# Substitutions in an antibody Fv against a MerR-type domain

The target was an HTH merR-type domain-containing protein from Bacillota.

Target sequence: MESSSKDPVFSISVAARLVGTSIRVLRYYEEMGLITPYRTDGNTRLYSDHNIKKLKLVFLLQKEKEVNLSGIKIILGIIADQKMTDGKVKELLLKF

Starting Fv, with VH and VL each numbered sequentially: VH: QVQLQHSGGGLEQPGGSLRISCAASGFTVYFYEMSWVRQAPGKGLQWVSTIRPGVDKTHYADSVRGRFTVSRDTSKNMVYLQMNSLRVEDTALYYCVKGPLTSAFWGQGTLVTVSS VL: DIQMTQSPATLSVSPGETVTLSCRASQSVLIDLAWYRHKAGQAPMILVSGASTLQSGAPARFSGSGYGTEFTLTITSLQSEDFAVYYCLQSYNFPDTFGQGTKVEVK

Computed backbone of the complex, before any changes:
């Protein structure tokens, strides 16, 4: 049985370490509508591999490409709508 | 390279006002959480205020809320702290800080002295 | 508000010794805990973030550990520049709060 990259398996502390940021930054991105982690019955956040990849892209767009939050939401929407692979996204970001 | 250059410190009387500034280079202040931290003579470090990245959402220590206002000017790449109704206990070295304090880059600070 | 309590308040030690500083939070901060070294006349220097991640530019003799409410900073083989005041800081919830500091001084 292959595991799904959408399975919510990481605690917020683990997600913060994997992304390379603080828990406060991850909560900020959730507040801004950039990520919606799974919530357990006890209201604990869990993150999937898909969430981690998305958060790393958000970090890159904000910090290195200096895209504002509205622009990030648009880019994420386009990526999802076009079903772009990670490799294709990286290729395109290198052009700009 | 990241640099934070302070200005605007000095001497003021209690009840007066002062604006201190932080000019950033090497990054755009809009995209980073920016904070002010101070250290009064003989005291430890005290967080003063934070402005969140990408929005005008601000947070303040109880001791300054209602008297101090943090803001930024993205076109000039500046962060400001407007200090009104100054008190003697506001005397401190004020640091401008890029990023969350758990991963921060600090400026060298500017001295604010409040005395009669 | 989350209170950060450091111990000991002062530590008198000789160069080359290994020391451990403690920081306790009044409620859980998970891993949003940093350690700073502050020498007089200089800006504070971040040593450790995320409770245990050594920061760029921080000497390898520093290590942090902990989770939730209890955290430690260990300094192996103290050097002359390590005689300073050390602060822990949480930024899990606003207001951000520092501990009161631990002064490490030469014996």

All structures and binding outcomes here were computational estimates, and none was measured.

## The VL loops and VH neighbours around target R17, R24 and E31

Step 1 combined VL G50D and VL D96L. The glycine had made a backbone hydrogen bond to target R17, and the aspartate a salt bridge with target R24. Computed binding went down sharply, and the parent sequence was kept. No reliable complex emerged, so the lost salt bridge was only a suspect, inseparable here from the change at VL 50.

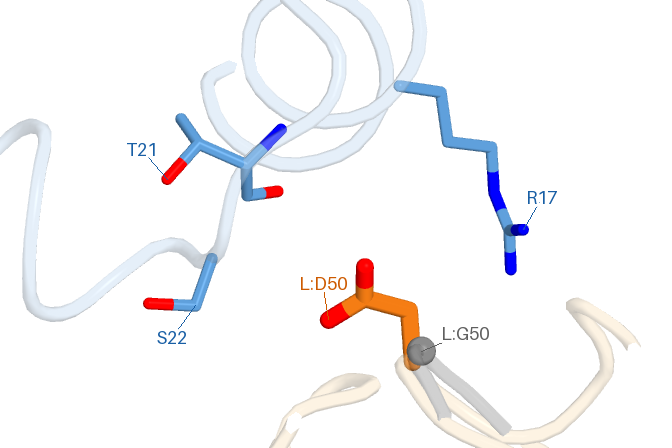
VL G50D is overlaid on the parent pose, with the old residue gray, the new one orange and target R17, T21 and S22 blue. Here and below, any dashes link polar atoms that lie close in one sampled model; only those that persist from model to model count as bonds in the text.

Step 2 paired VL D96L with VH R52N, replacing an arginine that lay against target Y28 and formed a salt bridge with target E31. This variant ranked far lower than the parent sequence. It could not be placed on the target with confidence. Each substitution removed a charge pair, and either loss might have mattered.

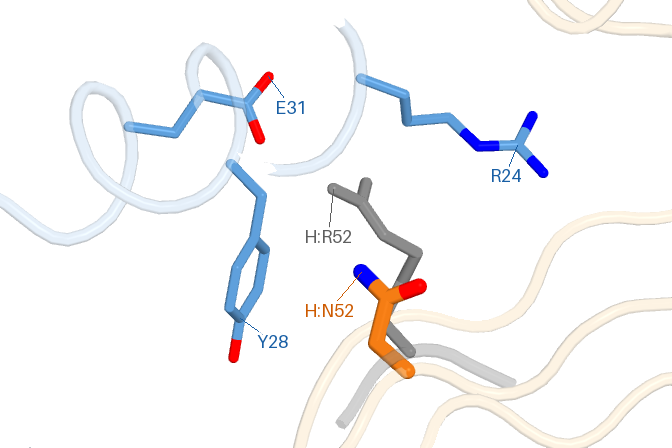
VH R52N is overlaid on the parent pose near target R24, Y28 and E31.

Step 3 made VL D96N alone, changing the salt-bridge partner of target R24 to its amide. It was predicted to be very harmful, and gave no dependable pose. Asparagine keeps roughly the size of aspartate and can still hydrogen bond, so the negative charge was probably what this position needed.

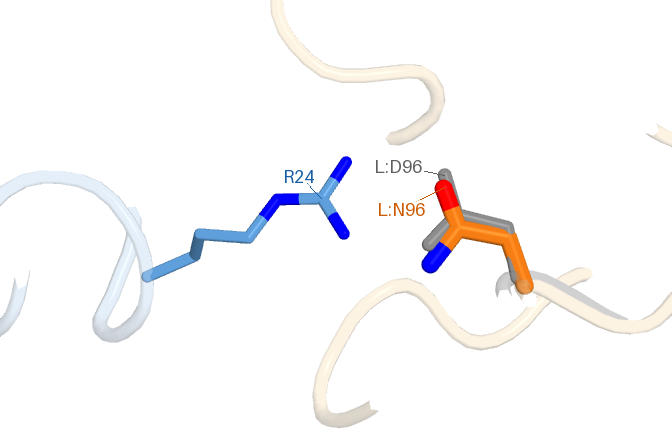
VL D96N is superimposed on the parent pose beside target R24.

Step 4 introduced VH P100S and VL F94L. The CDR-H3 proline had only grazed target S22, R24 and V25, while the phenylalanine rested against R24. Computed binding dropped steeply, leaving no trustworthy complex to inspect. Leucine lacks the flat ring that suits an arginine neighbour, and serine could have loosened CDR-H3, but these effects were not separated.

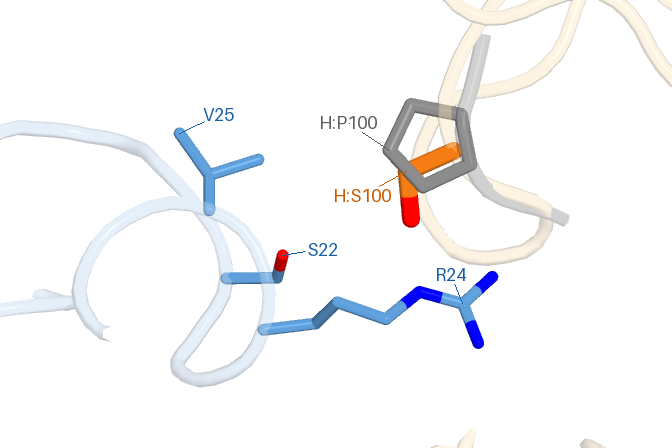
VH P100S is laid over the parent pose with target S22, R24 and V25.

Step 5 tried VH K57R, at a lysine in slight contact with target E31, and VL G50R, at the glycine bonded to target R17. The pair ranked lower. VL R50 kept the backbone bond and leaned on target R17 and G20, while VH R57 found no lasting partner. VH T28 and Y32 also gained hydrogen bonds to target E66 and K63, respectively. These added contacts did not explain the decline, and the starting Fv remained the parent sequence.

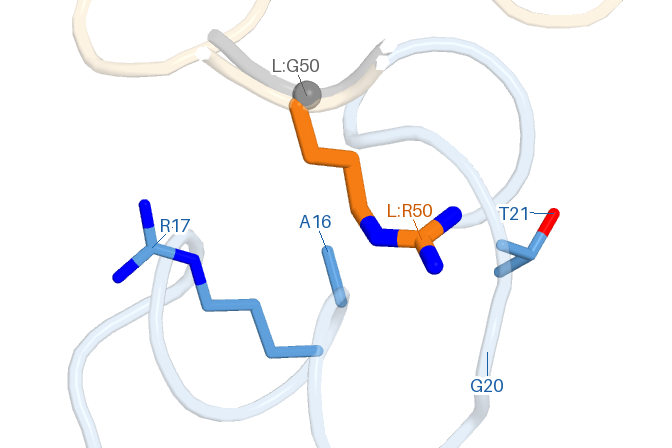
VL G50R is shown with target A16, R17, G20 and T21.

## The VH loops facing target Y28 and Q62 to L69

Step 6 was VH F31N in CDR-H1. The phenylalanine had lain across target Q62, E66 and V67, with a backbone hydrogen bond to target K63. Computed binding went up, and this variant became the parent sequence. VH N31 made a backbone hydrogen bond to target Q62 and touched target N68, although VH T28 lost its bond to target E66 and VH Y32 its packing against target K63. A compact amide may have suited this largely polar patch better than a bulky hydrophobic ring.

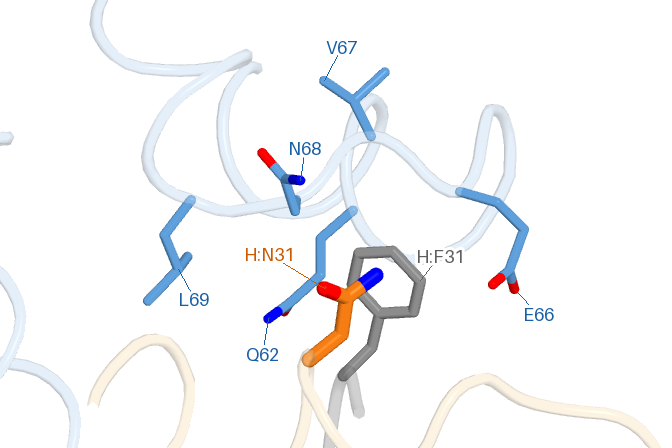
VH F31N is shown among target Q62, E66, V67, N68 and L69.

Step 7 combined the reversion VH N31F, beside target Q62 and N68, with VL T53N, at a CDR-L2 position with no stable target contact. Together they were predicted to be harmful, so neither was kept. The original CDR-H1 contacts returned, and VL N53 engaged nothing consistently. Given step 6, the restored phenylalanine was the likelier cause.

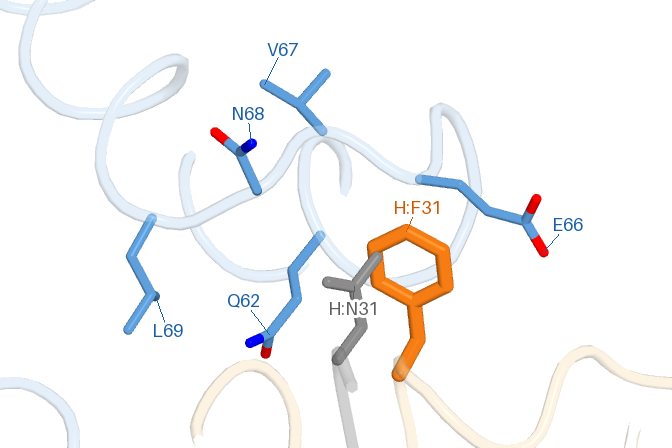
VH N31F is shown beside target Q62 and E66 to L69.

Step 8 made VH P53F and VH S103F. The CDR-H2 proline had touched target Y28 and made a backbone hydrogen bond to it, whereas the CDR-H3 serine had no regular partner. The variant ranked higher, and both substitutions joined VH N31 in the parent sequence.

VH F53 retained the backbone bond and nestled among target V25, Y28, Y29, Q62 and L69, while VH F103 merely brushed target K63. VH N31 lost its contact with target N68, and VH R52 now lay against target R24 despite their like charges. Filling the largely aromatic and aliphatic pocket at VH 53 seemed the best explanation, though neither substitution was tested alone.

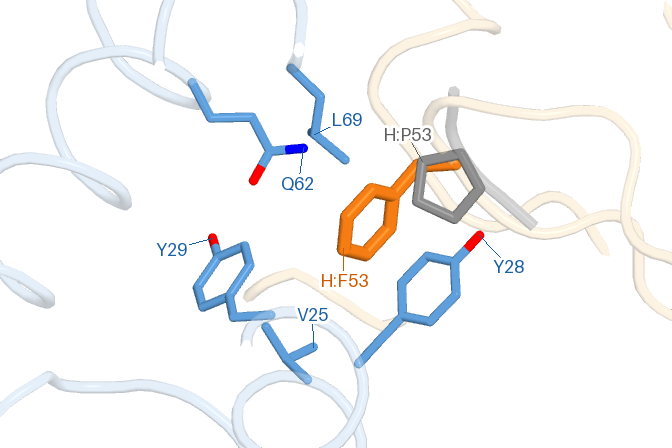
VH P53F is shown with target V25, Y28, Y29, Q62 and L69.

Step 9, VH Y32F, removed the hydroxyl from a tyrosine that by then hydrogen bonded to target E66. Computed binding stayed about level, and the parent sequence was retained. The phenylalanine settled against target K63 instead, suggesting that the bond was dispensable or that the new packing offset its loss.

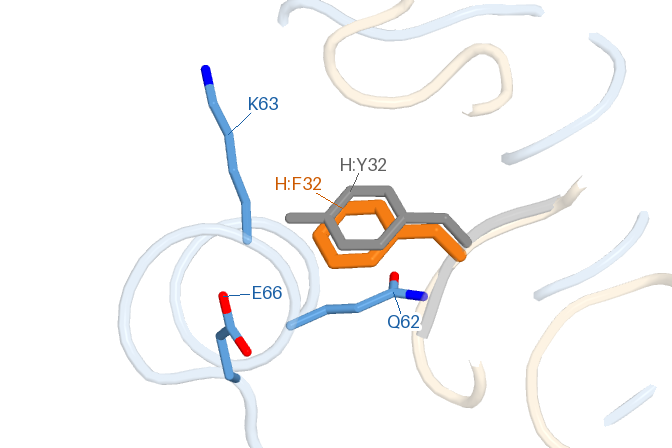
VH Y32F is shown near target Q62, K63 and E66.

Step 10 applied the reversions VH N31F and VH F53P. The asparagine had been hydrogen bonding to target Q62 and the backbone of E66, and the phenylalanine had occupied the pocket around target Y28. The result ranked lower and was dropped. VH F31 again covered target Q62, E66 and V67, while VH P53 reached only target Y28. VH F103 was still present, so it apparently could not stand in for the two reverted residues.

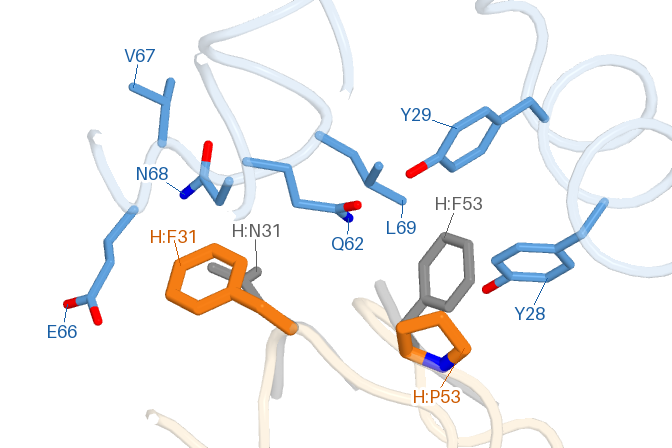
VH N31F and VH F53P are shown with target Y28, Y29, Q62 and E66 to L69.

## The VL loops and CDR-H2 along target R17 to Y28

Step 11 joined VL G50L to VL N93Y. The glycine had held its backbone bond to target R17, and the asparagine had skimmed target R24 and R27. The combination was predicted to be strongly harmful. The Fv shifted on the target, bringing VL L50 against target Y28 and Q62, breaking the bond from VL S52 to target R17 and leaving VL Y93 without a stable contact. Bulk at VL 50 may have been unfavorable, although that position was never changed alone.

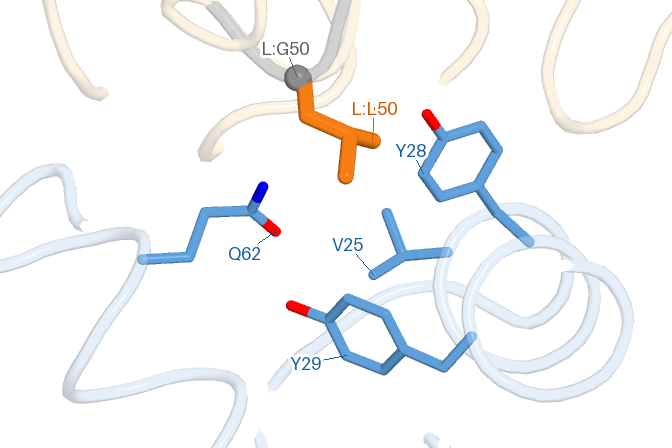
VL G50L is shown near target V25, Y28, Y29 and Q62, with the parent Fv overlaid on the variant's pose.

Step 12 made VH G54A, at a glycine lightly touching target L69, and VL D96Y, at the aspartate paired with target R24. Computed binding fell a long way, and no convincing pose was found. Step 3 pointed to the missing charge as a sufficient cause, so little could be concluded about the alanine.

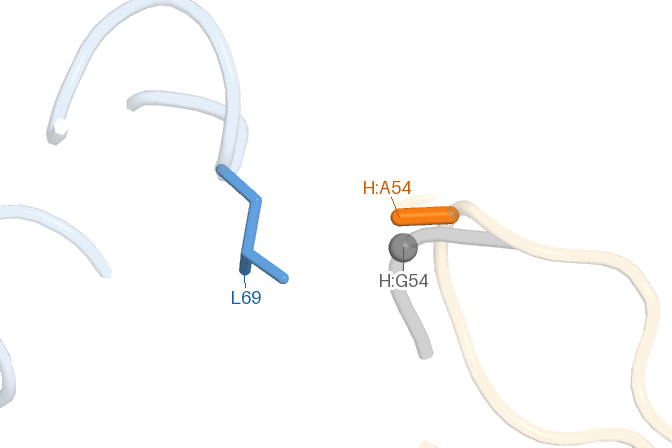
VH G54A is superimposed on the parent pose next to target L69.

Step 13 tested VL F94T alone, replacing the ring that lay against target R24. It ranked far below the parent sequence, with no reliable placement on the target. A small, branched side chain probably could not supply the broad surface that the ring offered the arginine. That reading also fitted the leucine variant in step 4.

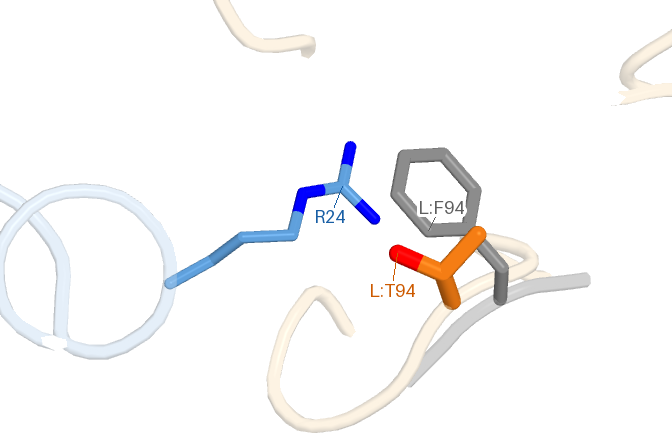
VL F94T is overlaid on the parent pose beside target R24.

Step 14 was VH R52K, at an arginine in contact with target R24 and Y28. The swap was predicted to be harmless, but offered no gain and was not adopted. Lysine stayed against target Y28 and kept a positive charge near target R24 without packing on it. Either long basic side chain seemed adequate here.

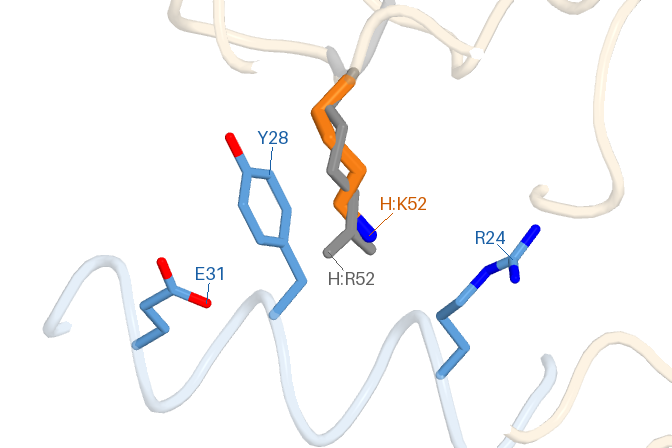
VH R52K is shown with target R24, Y28 and E31.

Step 15 combined VH F53P, in the pocket around target Y28, with VL S91T, at a serine making a backbone hydrogen bond to target R24. Computed binding went down. The threonine preserved that bond and added packing against target R24. The proline touched target Y28 and L69 but no longer reached V25, Y29 or Q62. As in step 10, the emptier pocket was a plausible cause, though a cost from the threonine could not be excluded.

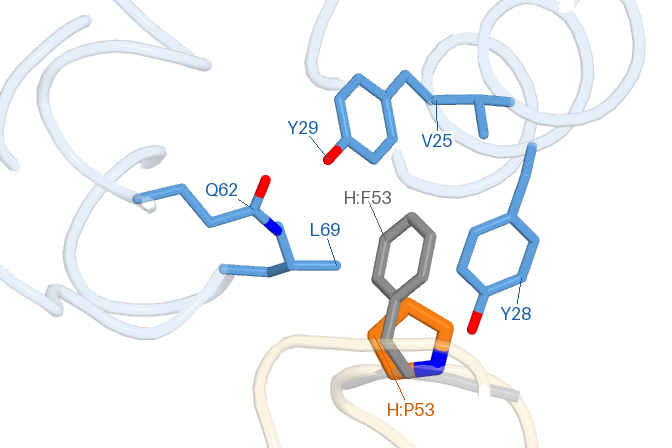
VH F53P is shown among target V25, Y28, Y29, Q62 and L69.

## Polar contacts at target E66 and R24

Step 16, VH Y32D, put an acid in place of the tyrosine bonded to target E66. The ranking was essentially unchanged, and the parent sequence stood. The aspartate had no persistent target contact, while VH T102 came to rest against target K63. Together with step 9, this suggested that neither the hydroxyl nor the ring at VH 32 was essential.

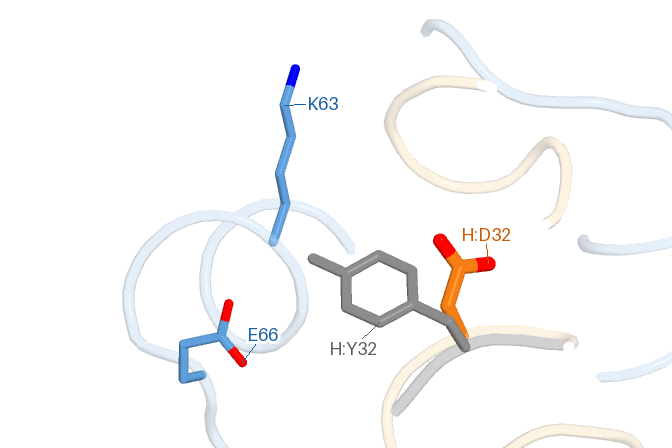
VH Y32D is shown near target K63 and E66.

Step 17 made VH N31S and VH Y32S. Both old residues had hydrogen bonded to target E66, and the asparagine had also engaged target Q62. This pair was predicted to be harmful. VH S31 kept only the backbone bond to target Q62, VH S32 had no steady partner, and VH R52 stopped packing against target R24. Since VH 32 had tolerated two very different replacements, the shorter reach at VH 31 was the likelier problem.

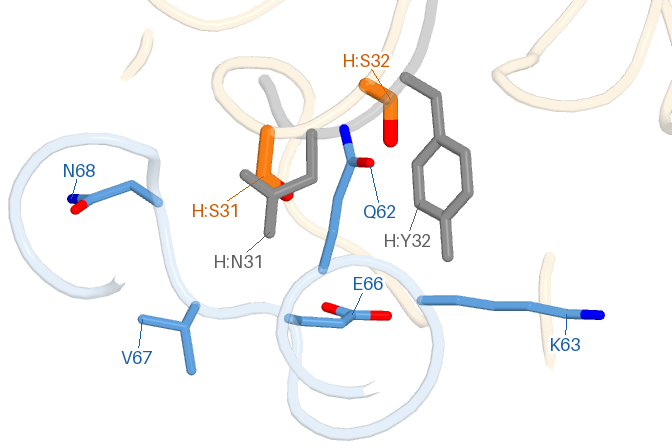
VH N31S and VH Y32S are shown with target Q62, K63, E66, V67 and N68.

Step 18 tried VL D96Q, exchanging the aspartate that paired with target R24 for a longer, neutral amide. Computed binding went down heavily, and the variant had no credible pose. As with asparagine, hydrogen bonding capacity apparently could not replace the charge.

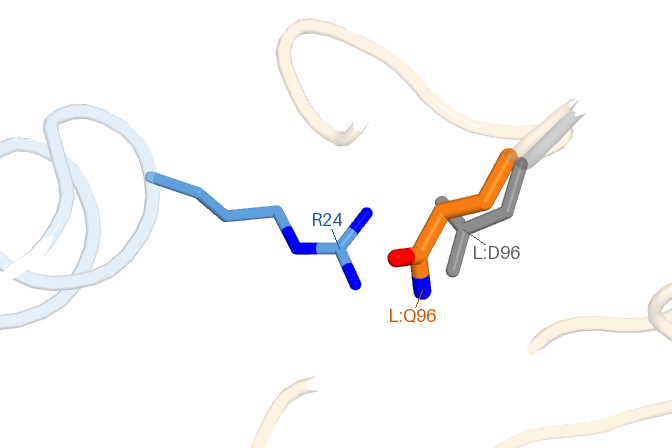
VL D96Q is laid over the parent pose beside target R24.

## The whole interface and what the target wants

The best design was the parent sequence established in step 8, carrying VH F31N, VH P53F and VH S103F. It ranked far higher than the starting Fv, and its interface was predicted with moderate confidence.

Final Fv: VH: QVQLQHSGGGLEQPGGSLRISCAASGFTVYNYEMSWVRQAPGKGLQWVSTIRFGVDKTHYADSVRGRFTVSRDTSKNMVYLQMNSLRVEDTALYYCVKGPLTFAFWGQGTLVTVSS VL: DIQMTQSPATLSVSPGETVTLSCRASQSVLIDLAWYRHKAGQAPMILVSGASTLQSGAPARFSGSGYGTEFTLTITSLQSEDFAVYYCLQSYNFPDTFGQGTKVEVK

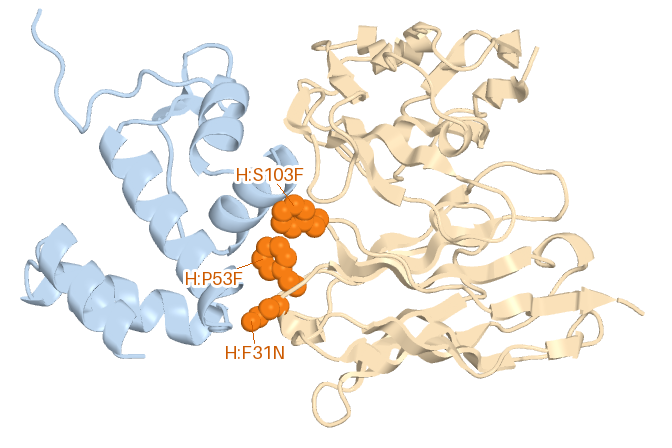
The final complex is shown with the target pale blue, the Fv pale orange and the side chains from VH F31N, P53F and S103F as orange spheres.

Above all, the predictions favored an acid and an aromatic ring beside target R24: aspartate at VL 96 and phenylalanine at VL 94. Single substitutions at either position were enough to lose a reliable pose. VH E33 supplied another salt bridge to that arginine, and VL L30, I31, D32 and Y92 surrounded target I23, but these residues were never varied.

On the VH side, the predictions favored asparagine over phenylalanine at position 31, facing target Q62 and E66. They also appeared to favor a large aromatic residue at VH 53, in the pocket lined by target V25, Y28, Y29 and L69, although that evidence came from paired substitutions. The contribution of VH F103 remained unresolved. There was more freedom at VH 32, which accepted phenylalanine or aspartate, and at VH 52, which accepted lysine.

For predicted binding, the changes to avoid were neutralizing VL 96, removing the ring at VL 94, restoring the ring at VH 31 and, probably, returning VH 53 to proline. Glycine was the safest choice at VL 50 beside target R17, since every variant with a side chain there ranked lower, though each also carried a second substitution.